The starting design was a 119-residue nanobody (VHH) modelled against a DUF4376 domain-containing protein.

Target: MKYFIDKNDNNQIYAYEDEVSDEQIKTGLTPISEEEFNSLINPPKSEEELLNEAKELKINEINTKKENILNGGFSFKGKIYQSSNEDQLRINGAVTNALVNPNLIPYIDWIALDNSTTRFSVDEFKLFASSMAYFVQETIFKASALKEKARNAQSKEELDLIVWESEK

Starting nanobody: QLQLVESGGGLVQPGGSLRLSCEASGFPFVIFILGWYRQAPGKQRELVAFIEGLDWAKYADSVKGRFTISRDNAKNTVYLQMNSLRPEDTAIYYCAAEGPGVGFSDSYWGKGTPVTVSS

Predicted structure:
Amino acid sequence: MKYFIDKNDNNQIYAYEDEVSDEQIKTGLTPISEEEFNSLINPPKSEEELLNEAKELKINEINTKKENILNGGFSFKGKIYQSSNEDQLRINGAVTNALVNPNLIPYIDWIALDNSTTRFSVDEFKLFASSMAYFVQETIFKASALKEKARNAQSKEELDLIVWESEK
Amino acid sequence: QLQLVESGGGLVQPGGSLRLSCEASGFPFVIFILGWYRQAPGKQRELVAFIEGLDWAKYADSVKGRFTISRDNAKNTVYLQMNSLRPEDTAIYYCAAEGPGVGFSDSYWGKGTPVTVSS
Repeated sequence: MKYFIDKNDNNQIYAYEDEVSDEQIKTGLTPISEEEFNSLINPPKSEEELLNEAKELKINEINTKKENILNGGFSFKGKIYQSSNEDQLRINGAVTNALVNPNLIPYIDWIALDNSTTRFSVDEFKLFASSMAYFVQETIFKASALKEKARNAQSKEELDLIVWESEK
Repeated sequence: QLQLVESGGGLVQPGGSLRLSCEASGFPFVIFILGWYRQAPGKQRELVAFIEGLDWAKYADSVKGRFTISRDNAKNTVYLQMNSLRPEDTAIYYCAAEGPGVGFSDSYWGKGTPVTVSS
């Protein structure tokens, strides 16, 4: 391929197959290298474009960490309990049943992550459910705060300082 | 915003008693893990006791049977009753609160209250 630019026509670029003779090429063109031609059709990303891509990667990293934490379980009185969306729904359903049927439910049995069973009083199960809810809320808000920092970052160096462990 | 304020420290003779208080504000007090830590001069800060949930308490071996942690949810206050005090209990005592969760841990600390046990 032979590459050219027409500086007299808005820098229009041309590409000819090597078999094309000089007499068949438009007159008044300036030859350019393949590297120059490729740079014109695929210009380097701006600093702003590179920063925006880095922001998107950081935000995705934060969302992944958030989901891993939310699915990683929560601790209560020395045991770890499953905390997936399904587990959260089952915990909420059990506390709702205890509230609707206060005289019919003397205790609530729950399986911990280690497969042991904990027998909760209704009052302790309400606290258990409240602890789960607080864990979920604080994890979501921490992720939101870190993402806002990422959106407002003005350099890649600022983005690299944003880590999950940096919040107290 | 969560705040912790300790009180009740002081000078006491060996065998005496003190009751430390830590008043908390700005959060759902009952779901936090509440604890007492201490730091003697030249030593690392160490756990003394913590309480989680309504009544689940754990103690360092060095204070077991002498100290009692408790809570009053109506006053947002956690207590450390210290009995049979010894010179080695001399330290600055700190109240701490830690939110529940695996892989997520925010710790909040008071400024400390000094306890001196000496003749």

All structures and outcomes here were computed, with no binding measurements behind them. Residues are numbered sequentially along each chain, not by an antibody scheme.

CDR1 lay along a target helix, with Val30 on target Leu127 and Pro28, Ile31 and Phe32 around target Tyr134. CDR2 reached both that helix and the target's Lys77–Gly78 loop. CDR3 set Pro100 against the helix and extended to target Phe74 and Lys168. This design was the first baseline, the running best on which mutations were made and judged.

## Design 1: Phe32Trp + Glu52Asp

Binder Phe32 rested on target Tyr134, while binder Glu52 lay against target Phe76 and Lys77 and hydrogen-bonded to the Lys77 backbone. The pair scored below the baseline and gave no reliable pose. A larger ring may have crowded the helix, or the shorter acid may have fallen short of the loop.

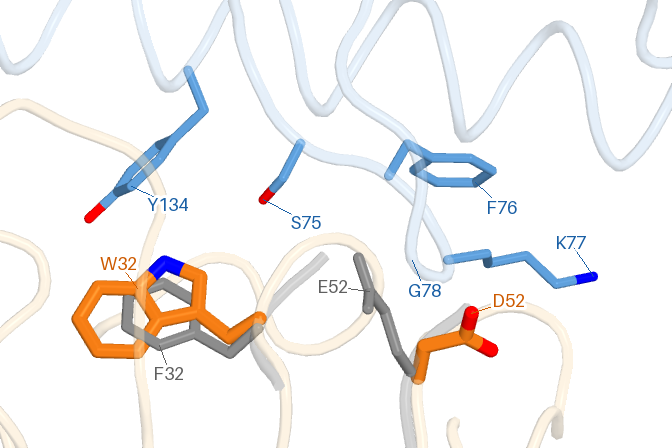
Phe32Trp + Glu52Asp laid onto the baseline pose, with old side chains gray, new ones orange, and target Ser75 to Gly78 and Tyr134 blue. Only one of the repeated predictions is pictured each time, with dashes for its possible hydrogen bonds; the discussion ignores those that don't recur across predictions.

## Design 2: Trp56Asp

Trp56 in CDR2 covered target Lys77 and Gly78. Aspartate was inferior by the score. The complex could not be modelled confidently, which suggests that a charge near the lysine was no substitute for a broad ring.

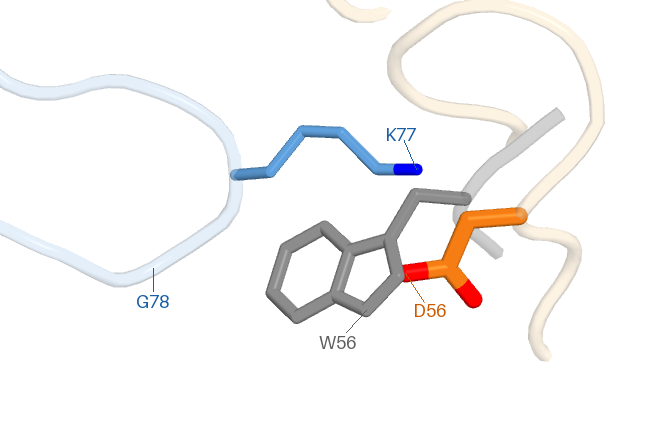
Trp56Asp beside target Lys77 and Gly78.

## Design 3: Gly53Ala + Gly103Asn

Gly53 in CDR2 grazed target Glu124 and Leu127, and Gly103 in CDR3 grazed target Ile69 and Trp164. This design scored below the baseline, and its placement was uncertain. Either loop may need glycine's small size or backbone freedom.

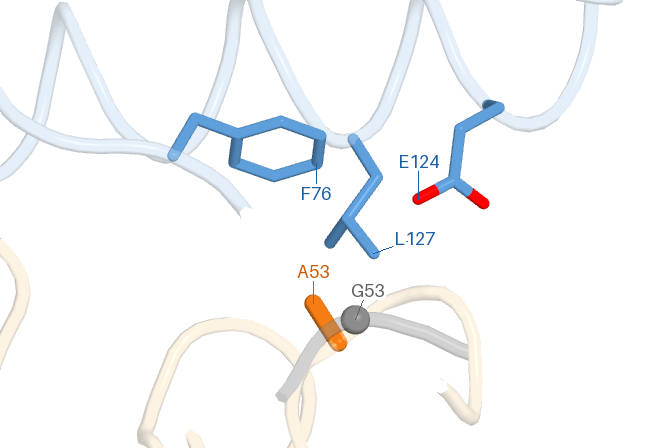
Gly53Ala laid onto the baseline pose near target Phe76, Glu124 and Leu127.

## Design 4: Phe32Trp

Here Phe32, the CDR1 ring on target Tyr134, was mutated alone. The result scored below the baseline, again without a dependable pose. Tryptophan was probably too bulky, and its failure alone left the effect of Glu52Asp in design 1 unknown.

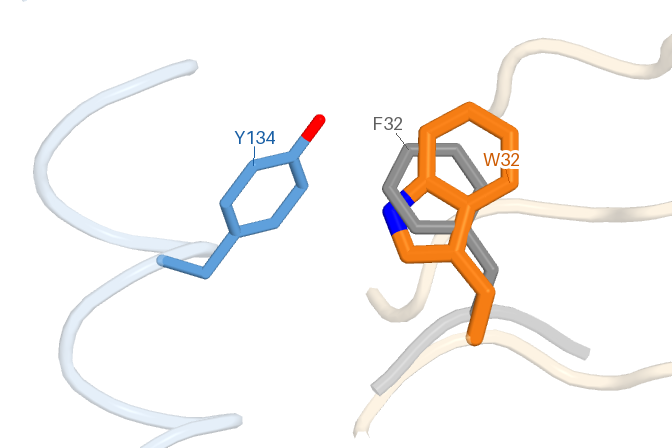
Phe32Trp next to target Tyr134.

## Design 5: Gly99Pro + Ser105Asp

Neither CDR3 residue had held a steady contact with the target. Together the mutations scored far above the baseline and were carried forward.

Pro99 brushed target Tyr134, and the Asp105 backbone hydrogen-bonded to target Lys168. Binder Val102 left target Gly73, Phe74 and Ile80 and now rested on Phe135. Proline may have stiffened the loop in a useful shape, but neither mutation was tested alone.

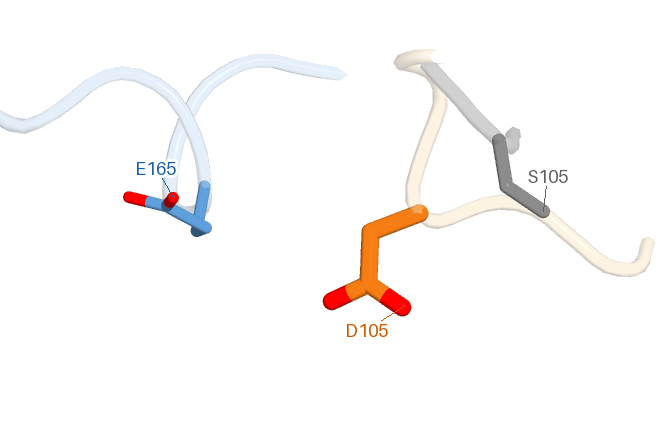
Ser105Asp with target Glu165.

## Design 6: Val102Arg

In the new baseline, Val102 of CDR3 leaned on target Phe135. Arginine scored about level and was not kept. It hydrogen-bonded to the backbone of target Gly72, perhaps trading a nonpolar contact for a polar one of similar worth.

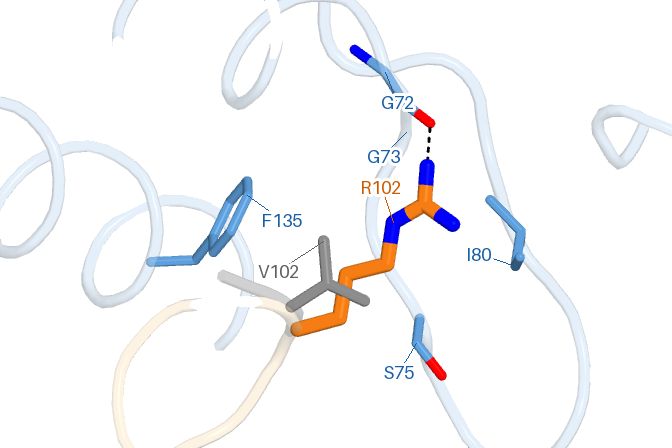
Val102Arg among target Gly72, Gly73, Ser75, Ile80 and Phe135.

## Design 7: Ile31Phe

Ile31 in CDR1 nestled against target Ser130, Ser131 and Tyr134. With phenylalanine, the design scored far below the baseline. No trustworthy pose emerged, possibly because a rigid ring could not fit so close to the helix.

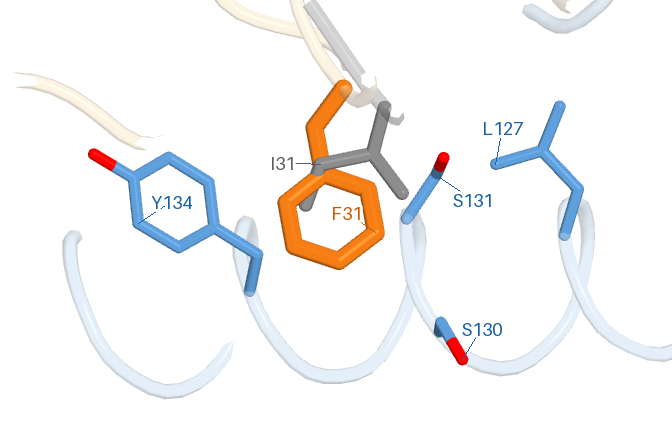
Ile31Phe with target Leu127, Ser130, Ser131 and Tyr134.

## Design 8: Glu52Tyr

Glu52 in CDR2 touched target Phe76 and held the Lys77 backbone by a hydrogen bond. Tyrosine proved far inferior by the score and left the pose unresolved. Its ring probably could not reproduce the flexible carboxylate's bonding geometry.

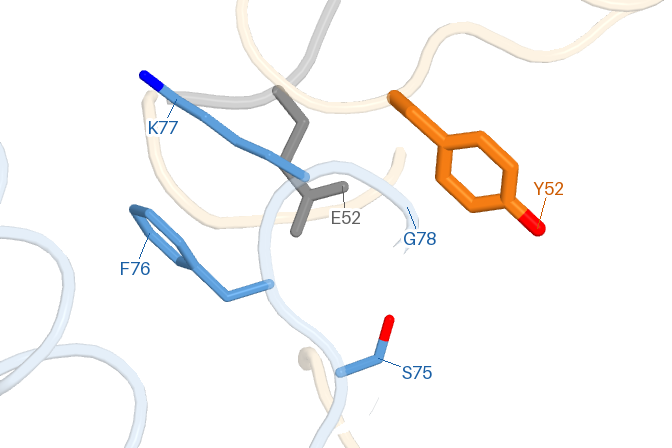
Glu52Tyr beside target Ser75, Phe76, Lys77 and Gly78.

## Design 9: Gly101Ile

Gly101 in CDR3 skimmed target Phe74, Ser75 and Phe135. The mutation scored far below the baseline. The nanobody could not be placed reliably, and a branched side chain may simply have had no room.

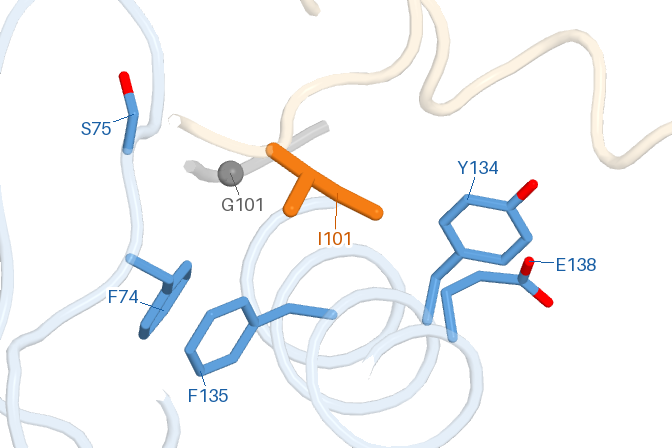
Gly101Ile amid target Phe74, Ser75, Tyr134, Phe135 and Glu138.

## Design 10: Phe104Met + Asp106Leu

In CDR3, Phe104 lightly met target Glu138 and Lys142, and Asp106 just reached target Lys168. The score was essentially unchanged, so the baseline stood. Neither new residue kept a steady target contact, suggesting that both positions were peripheral.

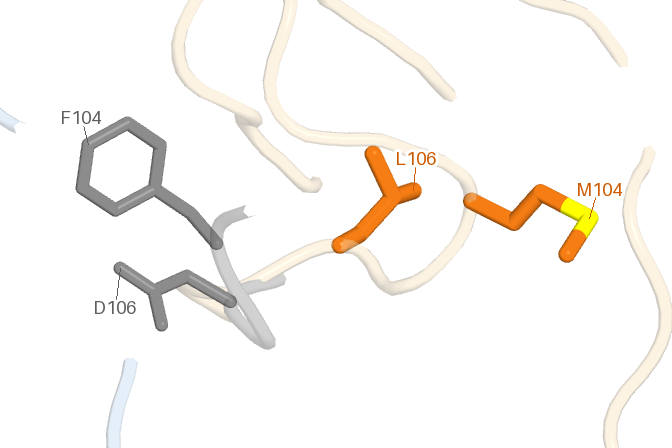
Phe104Met + Asp106Leu, with the old binder laid onto the new pose and no target residue near enough to draw.

## Design 11: Gly101Ser + Val102Ile

Both CDR3 residues bordered target Phe135, the glycine only lightly. This pair scored below the baseline. Ser101 pressed on target Phe135, while Ile102 lay against target Ser75 and Ile80. Added bulk at position 101 may have displaced the loop, although either mutation could be responsible.

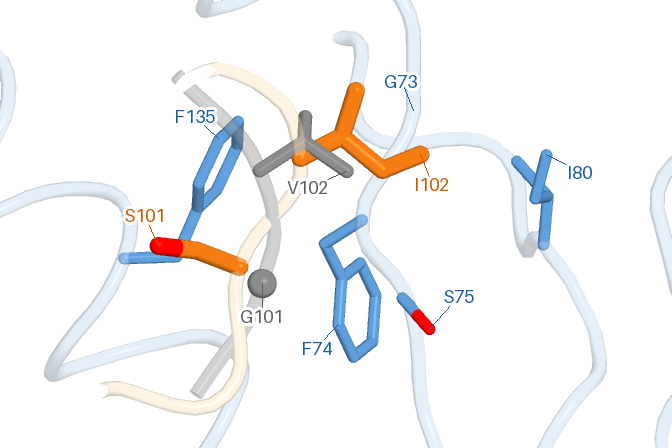
Gly101Ser + Val102Ile with target Gly73, Phe74, Ser75, Ile80 and Phe135.

## Design 12: Gly101Asp + Asp106Thr

Binder Gly101 made glancing contact with target Phe74, Ser75 and Phe135, as binder Asp106 did with target Lys168. By the score, the design was far inferior. The same light contacts persisted and did not explain the drop. A charge beside aromatic rings is a plausible cost, especially as position 106 had tolerated change in design 10.

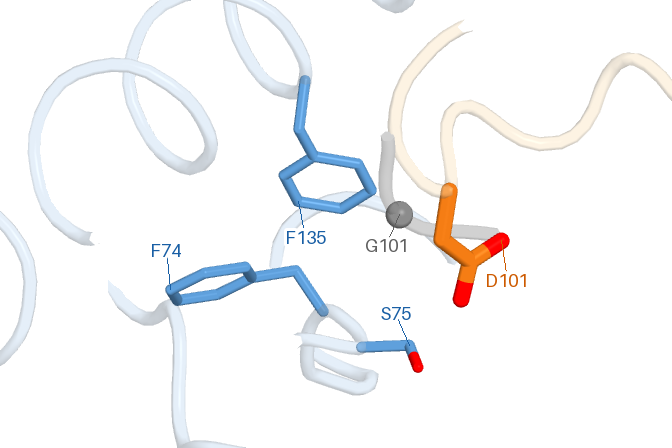
Gly101Asp near target Phe74, Ser75 and Phe135.

## Design 13: Ile31Glu

This mutation put an acid where binder Ile31 met target Ser130, Ser131 and Tyr134. It scored far below the baseline and yielded no convincing pose. Taken with Ile31Phe, this suggests that the site needs both nonpolar character and a compact shape.

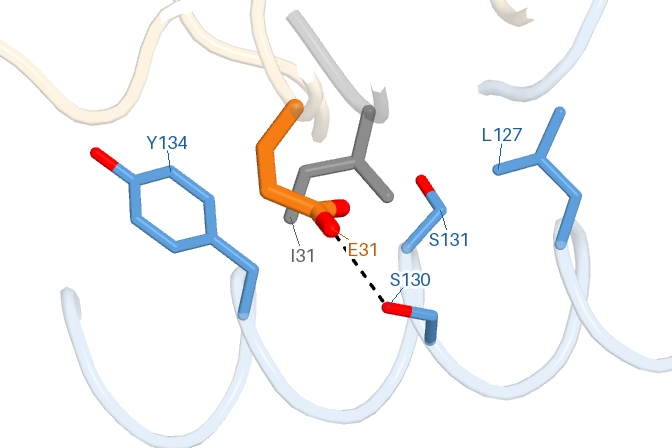
Ile31Glu with target Leu127, Ser130, Ser131 and Tyr134.

## Design 14: Glu98Arg

Glu98, near the start of CDR3, had no stable target contact. Arginine scored above the baseline and was retained. It made no stable contact either, so the contacts did not explain the gain. The charge reversal may have acted through loop shape or longer-range electrostatics.

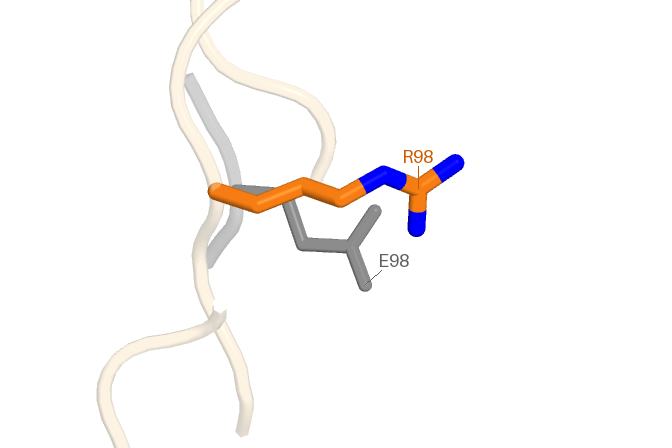
Glu98Arg, with no target residue close enough to show.

## Design 15: Trp56Asp

Trp56, still over target Lys77 and Gly78, was replaced again on the updated baseline. The design scored far below it. Asp56 reached target Lys77 but not Gly78, and binder Glu52 lost target Phe76, although binder Leu54 gained target Glu124. The indole probably both covered the target loop and helped seat CDR2.

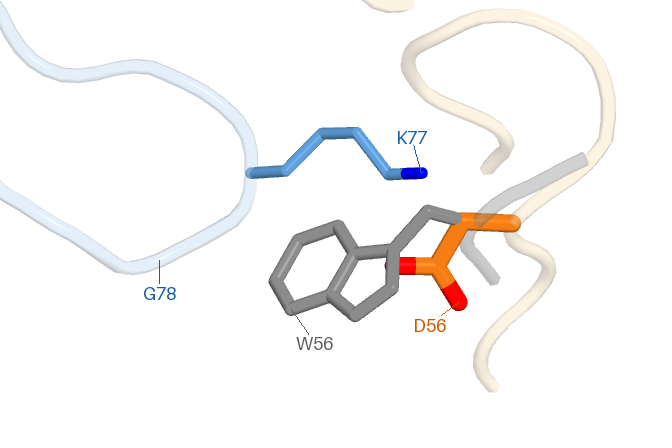
Trp56Asp at target Lys77 and Gly78.

## Design 16: Leu54Phe

Leu54 in CDR2 sat on target Leu127. Phenylalanine was superior by the score and joined the baseline. It kept target Leu127 and added Asp123 and Glu124, so the wider ring likely helped by covering more of the helix.

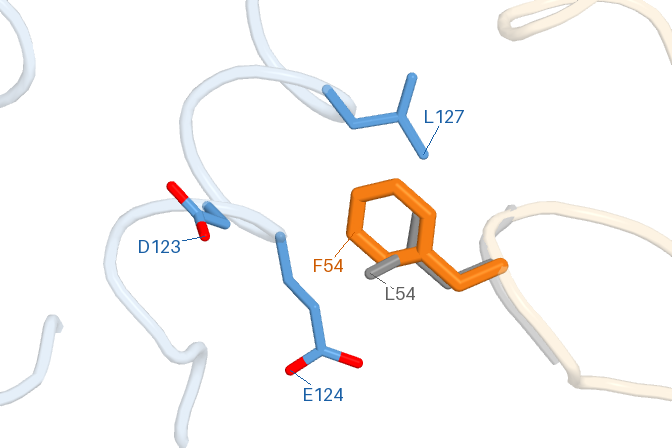
Leu54Phe against target Asp123, Glu124 and Leu127.

## Design 17: Pro100Met

Pro100 in CDR3 fitted among target Phe74, Ser131 and Tyr134. Methionine scored far below the baseline. The pose shifted, and Met100 touched target Phe76 and Ser131 but lost Phe74 and Tyr134. Proline's compact ring probably both filled this site and fixed the loop's turn.

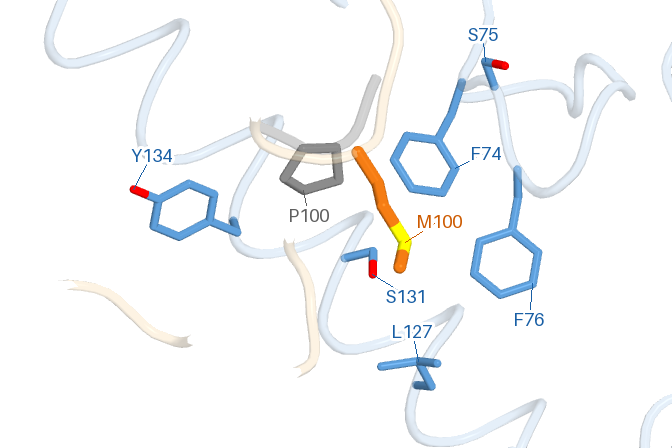
Pro100Met among target Phe74, Ser75, Phe76, Leu127, Ser131 and Tyr134.

## The final design and the target's preferences

Design 16 was the best overall. It carried Leu54Phe + Glu98Arg + Gly99Pro + Ser105Asp, scored far above the start and had a confidently predicted interface.

Final nanobody: QLQLVESGGGLVQPGGSLRLSCEASGFPFVIFILGWYRQAPGKQRELVAFIEGFDWAKYADSVKGRFTISRDNAKNTVYLQMNSLRPEDTAIYYCAARPPGVGFDDSYWGKGTPVTVSS

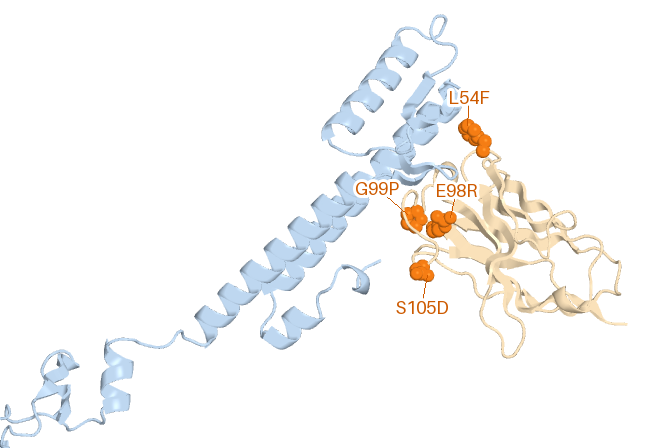
The final complex, with the target pale blue, the binder pale orange and side chains that differ from the start as orange spheres.

The predictions favored a binder that covers the target helix from Asp123 to Tyr134 while holding the neighboring strand and loop. On the helix, that meant a compact nonpolar Ile31, an aromatic Phe54 and a rigid Pro100, supported by binder Pro28, Val30 and Phe32. At the target loop, it meant binder Glu52 for the backbone hydrogen bond and Trp56 for broad cover. Target Lys168 met the backbone of binder Ser107 and lay against binder Tyr108.

Within CDR3, the predictions also favored Arg98 and the Pro99 and Asp105 pair, perhaps for loop shape, while positions 102, 104 and 106 tolerated some change. They argued against larger rings at binder positions 31, 32 and 52, acids at 31 and 56, methionine at 100, and replacing Gly53 and Gly103 together. Position 101 looked best left as glycine, since every design with a side chain there scored below its baseline.